# Nanobody variants against a Flavobacterium rivuli protein

The target is the protein NO VEIN C-terminal domain-containing protein of Flavobacterium rivuli.

Target sequence: MGDQKMTEDKAVLLLVNYLENRGWKIDGYCLGQTKGCDITANKNFENIKIEVKGSRAGDLSPTRKRKYFDRGQIKTHFGRAIVKILEDKYKNPACRVAIAHPFDNDIISAIGHLIPFLKKLEIEHFWIYEDGKIEHIC

Starting nanobody, numbered sequentially: QVQLQESGGGLVQAGGSLRLSCAASGSSVSKSLMTWYRQAPGKQREWVATMTISGVIKYASSVEGRFTLSRDNAKNTVYLQMNSLKPEDTAVYYCNLLRLDSEYWGQGTQVTVSS

Here is the predicted structure of the unmutated complex.
């Protein structure tokens, strides 16, 4: 039993589980990190790199602060993820790139309307539901 | 009905070793993402180690180098070998199985490390 909002670690585990169940081989992932972490995987000669975000701070430092991200933090994290992903595309144009978020109201309100623009940048998106359902937007 | 049964906990002096077991029934550990968590009194549950379906293992930095996660598919069991135990490793250790869209928890096993 946890909080109503998903940590980054939980989001990573749910997405790793989803990918493996669909035939992806996991090349890398990380948990318990204070810095950003990517899931890397391969399937059928394709590679994907996914920047995973949580709805709240991870377990390492429950905190000096309240545990949920506010609207401004969500937007800032999203902007940083886009910059990082574009740098990753520059370094390896053949690799698919994606951003993943928990499906929750604060994230949807803050950046949900921006998700469709990721397709124009060839950035894929995953919505991660608390029950483990994954919505993949290519 | 997936059931997880942890065992192997107990009282041990600092520097000692324990091996925890998580025996699964109703689902195969070889087709599941297996995770150990721990929770000390008054603290939030914390991630310890994960093994993916394909066997990619990751550890929390606080236990890396001391703990080893392994899997015996024939016995449908995962193990957490805990060496060089410290008082701060004292906690209830929980096994977690994630398969498809379903998550299952064991009841936990107590590990107590005395100075």
């Amino acid at each position: 039993m946890g909080d109503q909002k998903m940590t980054e670690d939980k989001a990573v585990l749910l997405l790793v589980n989803y990918l493996e169940n669909r035939g992806w081989k996991i090349d890398g992932y990380c948990l318990g990190q204070t810095k950003g972490c990517d899931i890397t995987a391969n399937k059928n000669f394709e590679n994907i790199k996914i920047e995973v975000k949580g709805s709240r701070a991870g377990d390492l430092s429950p905190t000096r602060k309240r545990k949920y991200f506010d609207r401004g933090q969500i937007k800032t994290h999203f902007g940083r993820a886009i910059v990082k992903i574009l740098e990753d595309k520059y370094k390896n144009p053949a690799c698919r790139v994606a951003i993943a978020h928990p499906f929750d109201n604060d994230i949807i309100s803050a950046i949900g309307h921006l998700i469709p623009f990721l397709k124009k940048l060839e950035i894929e998106h995953f919505w991660i539901y608390e029950d483990g359902k994954i919505e993949h937007i290519c | 009905q997936v059931q997880l049964q942890e065992s192997g906990g107990g009282l041990v002096q600092a520097g000692g070793s324990l091996r925890l077991s998580c025996a699964a029934s109703g689902s195969s550990v070889s087709k599941s993402l297996m995770t150990w968590y721990r929770q000390a009194p008054g603290k939030q549950r914390e991630w310890v180690a994960t093994m993916t379906i394909s066997g990619v293992i990751k550890y929390a930095s606080s236990v890396e180098g001391r703990f080893t996660l392994s899997r015996d598919n024939a016995k449908n069991t995962v193990y957490l070998q805990m060496n060089s135990l410290k008082p701060e490793d004292t906690a209830v250790y929980y096994c977690n199985l994630l398969r498809l869209d379903s998550e299952y928890w064991g009841q936990g096993t107590q590990v107590t490390v005395s100075s």

All structures and binding changes are computed predictions, not measurements.

## T52K and S54H

In the binder's CDR2, Thr52 packs against target Val16, Glu20 and Tyr29, and both it and Ser54 hydrogen-bond to Glu20. The double swap is likely a large setback. No reliable pose emerges. The larger side chains may crowd Glu20, though neither can be blamed individually here.

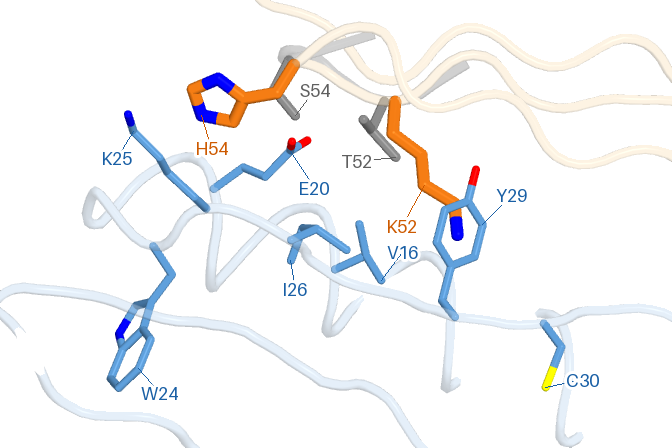
T52K and S54H overlaid on the earlier pose near Val16, Glu20 and Tyr29, with old side chains gray, new ones orange and target residues blue. Each close-up shows one of several predicted models, with close polar atoms joined by dashes; a bond that most other predictions lack is treated as absent in the text.

## L33Y

Leu33 in CDR1 rests on Leu13, Val16 and Asn17 of a target helix. With tyrosine, predicted binding falls sharply. The complex is not modelled with confidence, perhaps because the ring is too bulky.

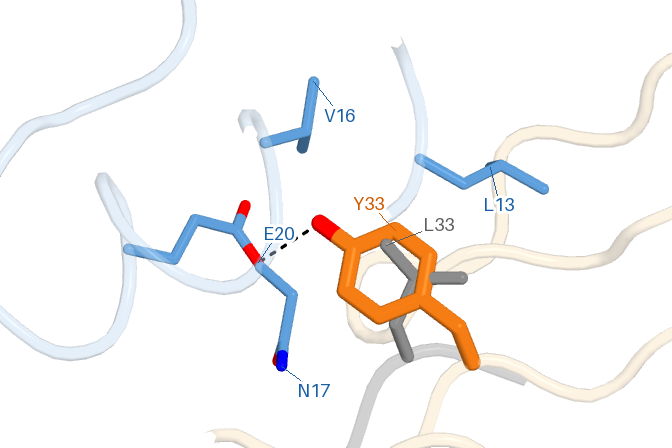
L33Y beside target Leu13, Val16 and Asn17.

## L33F

Phenylalanine replaces the same helix-facing leucine. The prediction is a major regression from the current lead. The pose is again uncertain, implicating the aromatic ring more than tyrosine's hydroxyl.

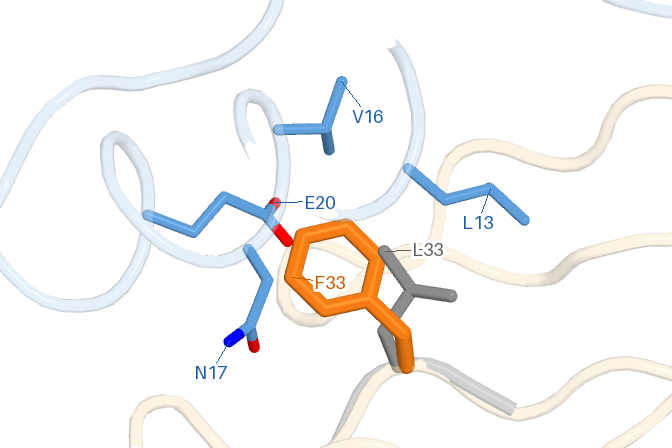
L33F overlaid on the earlier pose near target Leu13, Val16 and Asn17.

## L98F

Leu98 in CDR3 packs against target Leu14 and Asn17. The L98F variant is expected to lose affinity. It has no dependable pose, suggesting that a rigid ring fits poorly here too.

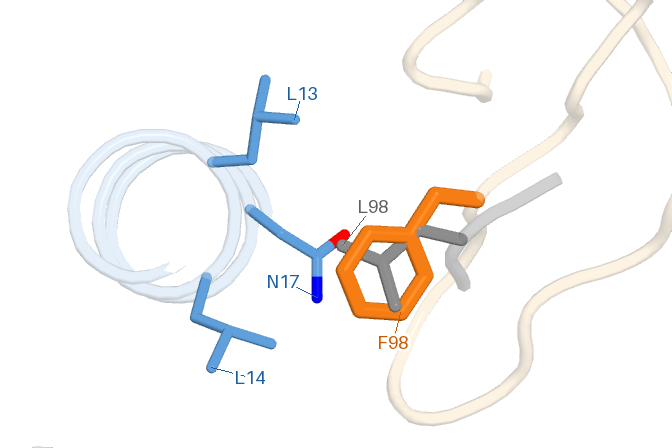
L98F beside target Leu13, Leu14 and Asn17.

## R99Y and L100H

In CDR3, Arg99 grazes target Asn17, while Leu100 forms a backbone hydrogen bond to Asn17 and packs on target Asn21. The pair is likely a wash and is not kept. The new residues make the same contacts, which apparently do not require the original side chains.

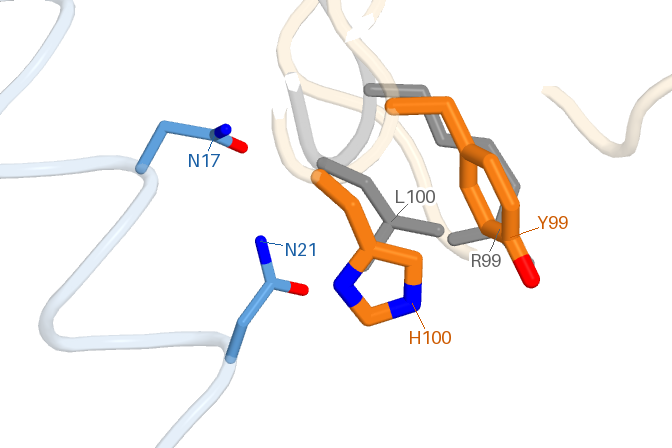
R99Y and L100H near target Asn17 and Asn21.

## L33D and T35R

In CDR1, Leu33 covers target Leu13, Val16 and Asn17, and Thr35 only brushes Leu13. With these swaps, computed binding drops steeply. No convincing pose remains. Placing charges against a largely hydrophobic patch is probably costly, but the two effects cannot be separated.

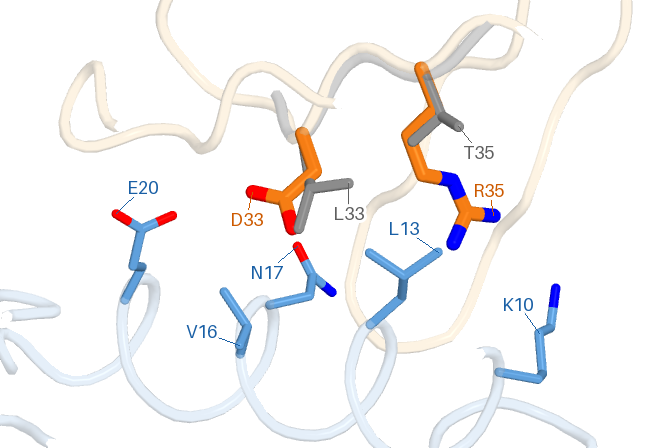
L33D and T35R overlaid on the earlier pose near target Leu13, Val16 and Asn17.

## S54K

Ser54 hydrogen-bonds to target Glu20 through its backbone and side chain. Lysine is a predicted regression from the current lead. Although its charge complements glutamate, no reliable pose forms, so the long side chain may lack room.

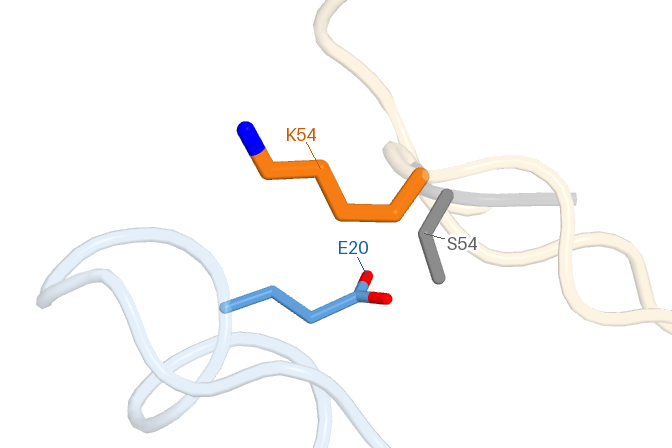
S54K beside target Glu20.

## D101T

Asp101 in CDR3 makes only glancing contact with target Asp131. The D101T variant is expected to gain affinity and becomes the current lead. Thr101 packs on target Gly132, and removing a negative charge near Asp131 plausibly relieves repulsion.

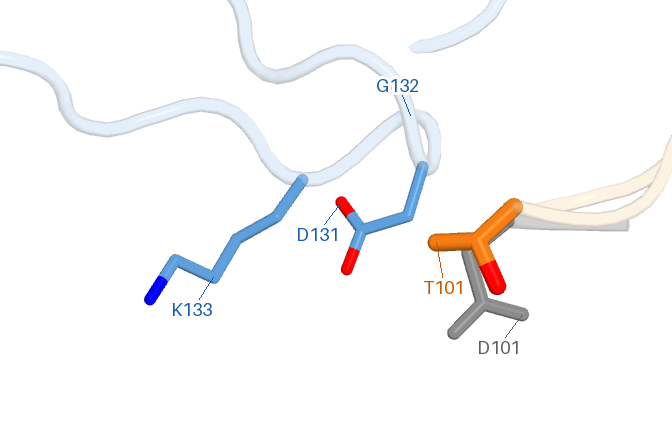
D101T near target Asp131 and Gly132.

## L98I

Leu98, which contacts target Leu14 and Asn17, changes to its isomer. L98I is likely a setback. Ile98 retains Asn17 but loses Leu14, and the packing of Leu100 on target Asn21 and Thr101 on target Gly132 disappears. Branching nearer the backbone may displace CDR3.

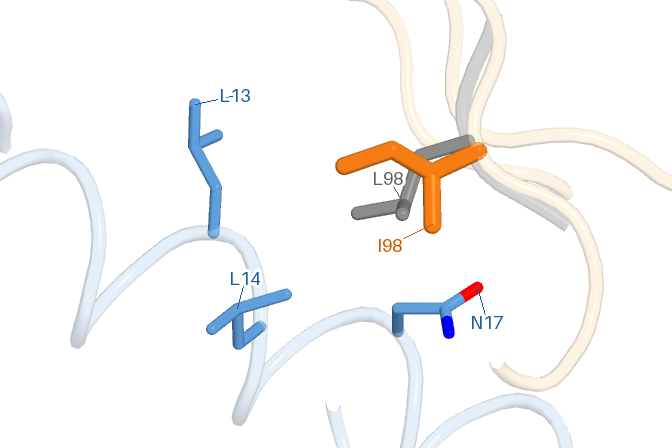
L98I beside target Leu14 and Asn17.

## K58R

Lys58 in CDR2 lies against Tyr29 in a target loop. With arginine, predicted binding rises, and the swap joins D101T in the current lead. Arg58 keeps the packing and adds a hydrogen bond to the Tyr29 backbone, probably helped by the reach of its guanidinium group.

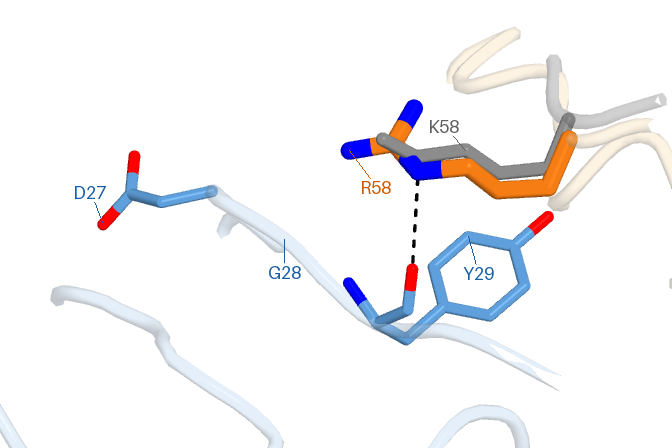
K58R near target Asp27, Gly28 and Tyr29.

## L100G

Leu100 hydrogen-bonds to target Asn17 through its backbone. Glycine is computed to fall far behind the current lead. That bond is lost, as is the packing of binder Leu33 on target Val16. Since histidine preserved the bond, a side chain may be needed to steady the loop.

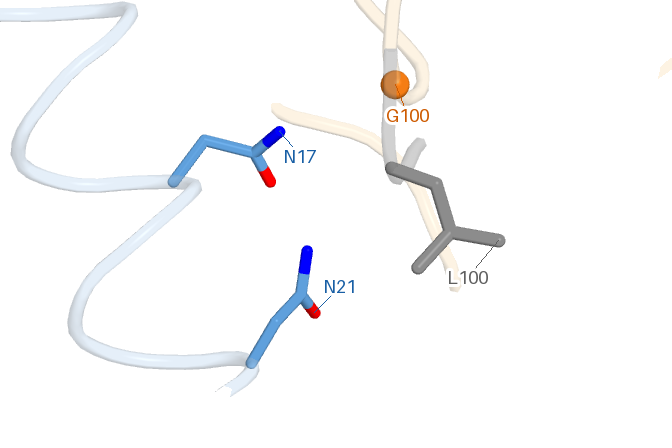
L100G near target Asn17 and Asn21.

## S54G and T101A

Ser54 hydrogen-bonds to target Glu20, and Thr101 packs on target Gly132. This variant is expected to gain considerable affinity and becomes the current lead. Gly54 keeps the backbone bond to Glu20, while Ala101 packs on target Asp131 and forms a backbone hydrogen bond to target Lys10.

The framework also engages further: Tyr37 hydrogen-bonds to target Asp9, Gln44 meets target Leu60, and Trp47 meets target Cys30. Binder Leu33 and Thr50 lose their packing on target Val16 and Leu13, respectively, and Ile53 loses its backbone bond to Glu20. Smaller side chains may let the nanobody reseat, though this variant cannot apportion the credit.

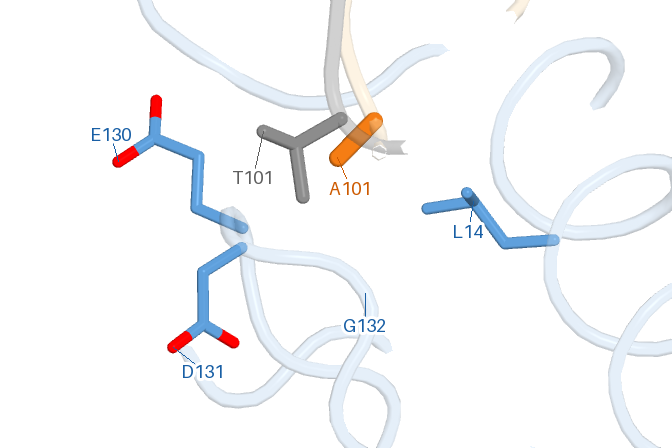
T101A near target Glu130, Asp131 and Gly132, with the old binder overlaid on the new pose.

## T52P

Thr52 packs on target Val16, Glu20 and Tyr29 and hydrogen-bonds to Glu20. T52P is likely a severe setback. No trustworthy pose is found. Proline lacks the hydroxyl and may also distort CDR2.

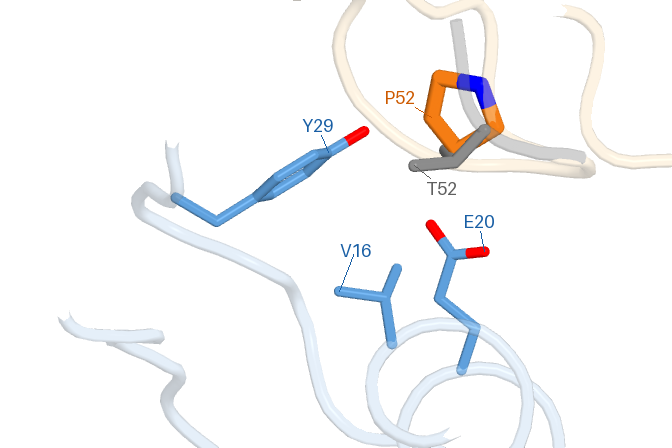
T52P among target Val16, Glu20 and Tyr29.

## I53D

Ile53 in CDR2 now only skims target Asn17 and Glu20. With aspartate, modelled binding falls sharply. The pose shifts, Thr50 loses its backbone bond and packing with target Tyr29, and Thr52 leaves target Val16. Repulsion from Glu20 is a plausible cause.

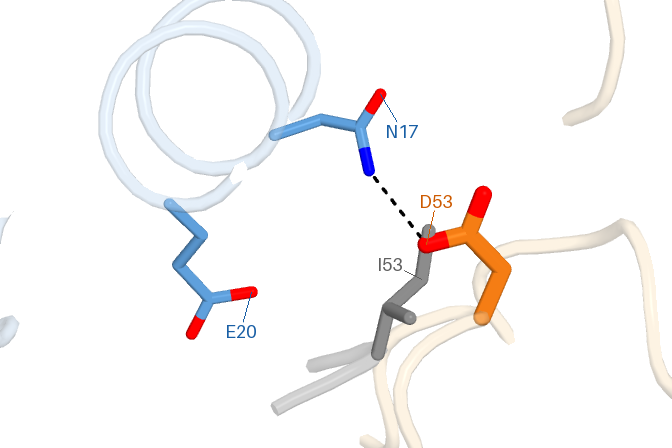
I53D near target Asn17 and Glu20.

## G54S

Gly54, bonded through its backbone to target Glu20, reverts to serine while Ala101 stays. The prediction is a large regression from the current lead. Ser54 and the Ile53 backbone hydrogen-bond to Glu20, but binder Tyr37, Trp47 and Val56 lose target Asp9, Cys30 and Ile26, respectively. Glycine therefore matters in this background, perhaps by allowing a seating that serine hinders.

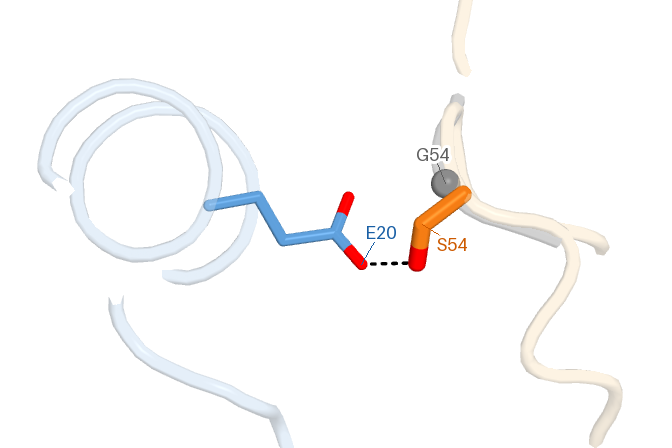
G54S beside target Glu20.

## M51W

Met51 in CDR2 has only marginal contact with target Tyr29. The M51W variant is expected to lose much affinity. Trp51 makes no stable target contact, and binder Gln44 leaves target Leu60. These changes explain little, although the bulky ring might disturb the nanobody's own packing.

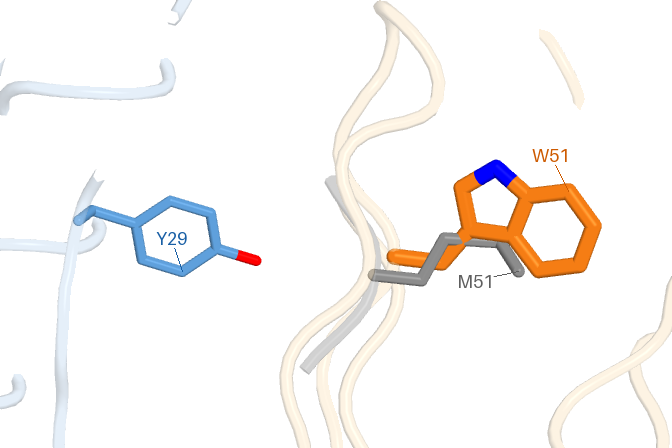
M51W near target Tyr29.

## I53K

Ile53, at the fringe of target Asn17 and Glu20, takes a positive charge. I53K is likely a setback. Lys53 gains a backbone bond to Glu20, but binder Tyr37, Trp47 and Ala101 lose target Asp9, Cys30 and Lys10, respectively. As with G54S, a closer hold on Glu20 seems to cost contacts elsewhere.

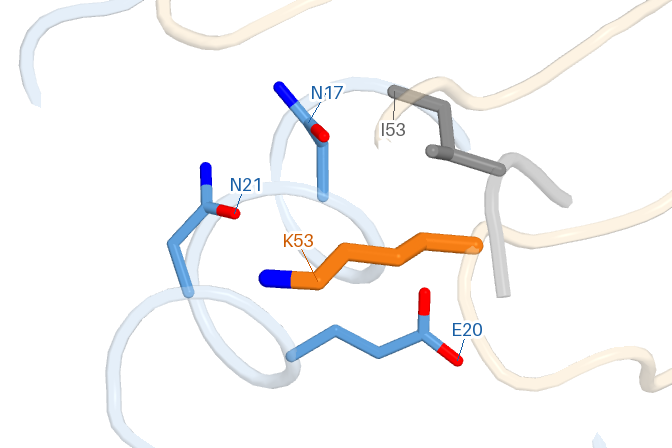
I53K near target Asn17, Glu20 and Asn21.

## T52K

Thr52, nestled among target Val16, Glu20 and Tyr29, now changes to lysine without S54H. Predicted binding drops steeply. No credible pose results, suggesting that the site needs a compact residue and that this swap could account for the earlier pair's loss.

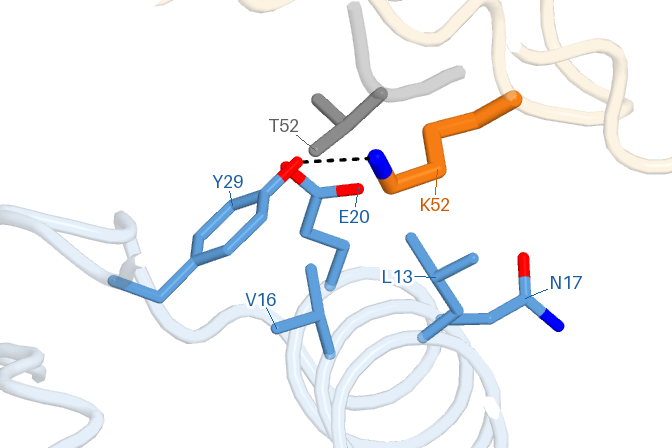
T52K among target Val16, Glu20 and Tyr29.

## What the predictions favor

The best design carries S54G, K58R and D101A, the last reached through threonine. It has a confidently modelled interface and is predicted to bind far better than the start.

Final sequence: QVQLQESGGGLVQAGGSLRLSCAASGSSVSKSLMTWYRQAPGKQREWVATMTIGGVIRYASSVEGRFTLSRDNAKNTVYLQMNSLKPEDTAVYYCNLLRLASEYWGQGTQVTVSS

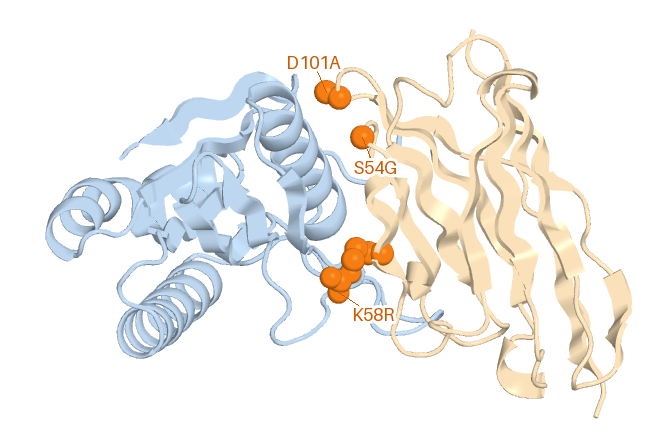
The final complex, with the target pale blue, the binder pale orange and side chains that differ from the start as orange spheres.

Against the target helix bearing Leu13 and Asn17, the predictions favor leucine at binder positions 33 and 98. In CDR2, they favor compact, hydrogen-bonding Thr52 and flexible Gly54 beside target Glu20, with Ile53 retained. Binder Thr50, Val56 and Arg58 hold target Tyr29 through packing and hydrogen bonds involving the backbone. A small, neutral residue suits position 101 near target Asp131, while framework Tyr37, Gln44 and Trp47 extend the interface to target Asp9, Asp59, Leu60, Cys30 and Leu31.

The predictions disfavor aromatic rings at 33, 51 and 98, isoleucine at 98, proline at 52, glycine at 100, and aspartate at 53 or 101. Lysine at 52, 53 or 54 also fares poorly despite the nearby glutamate, so fit across the whole interface appears to matter more than charge pairing with Glu20.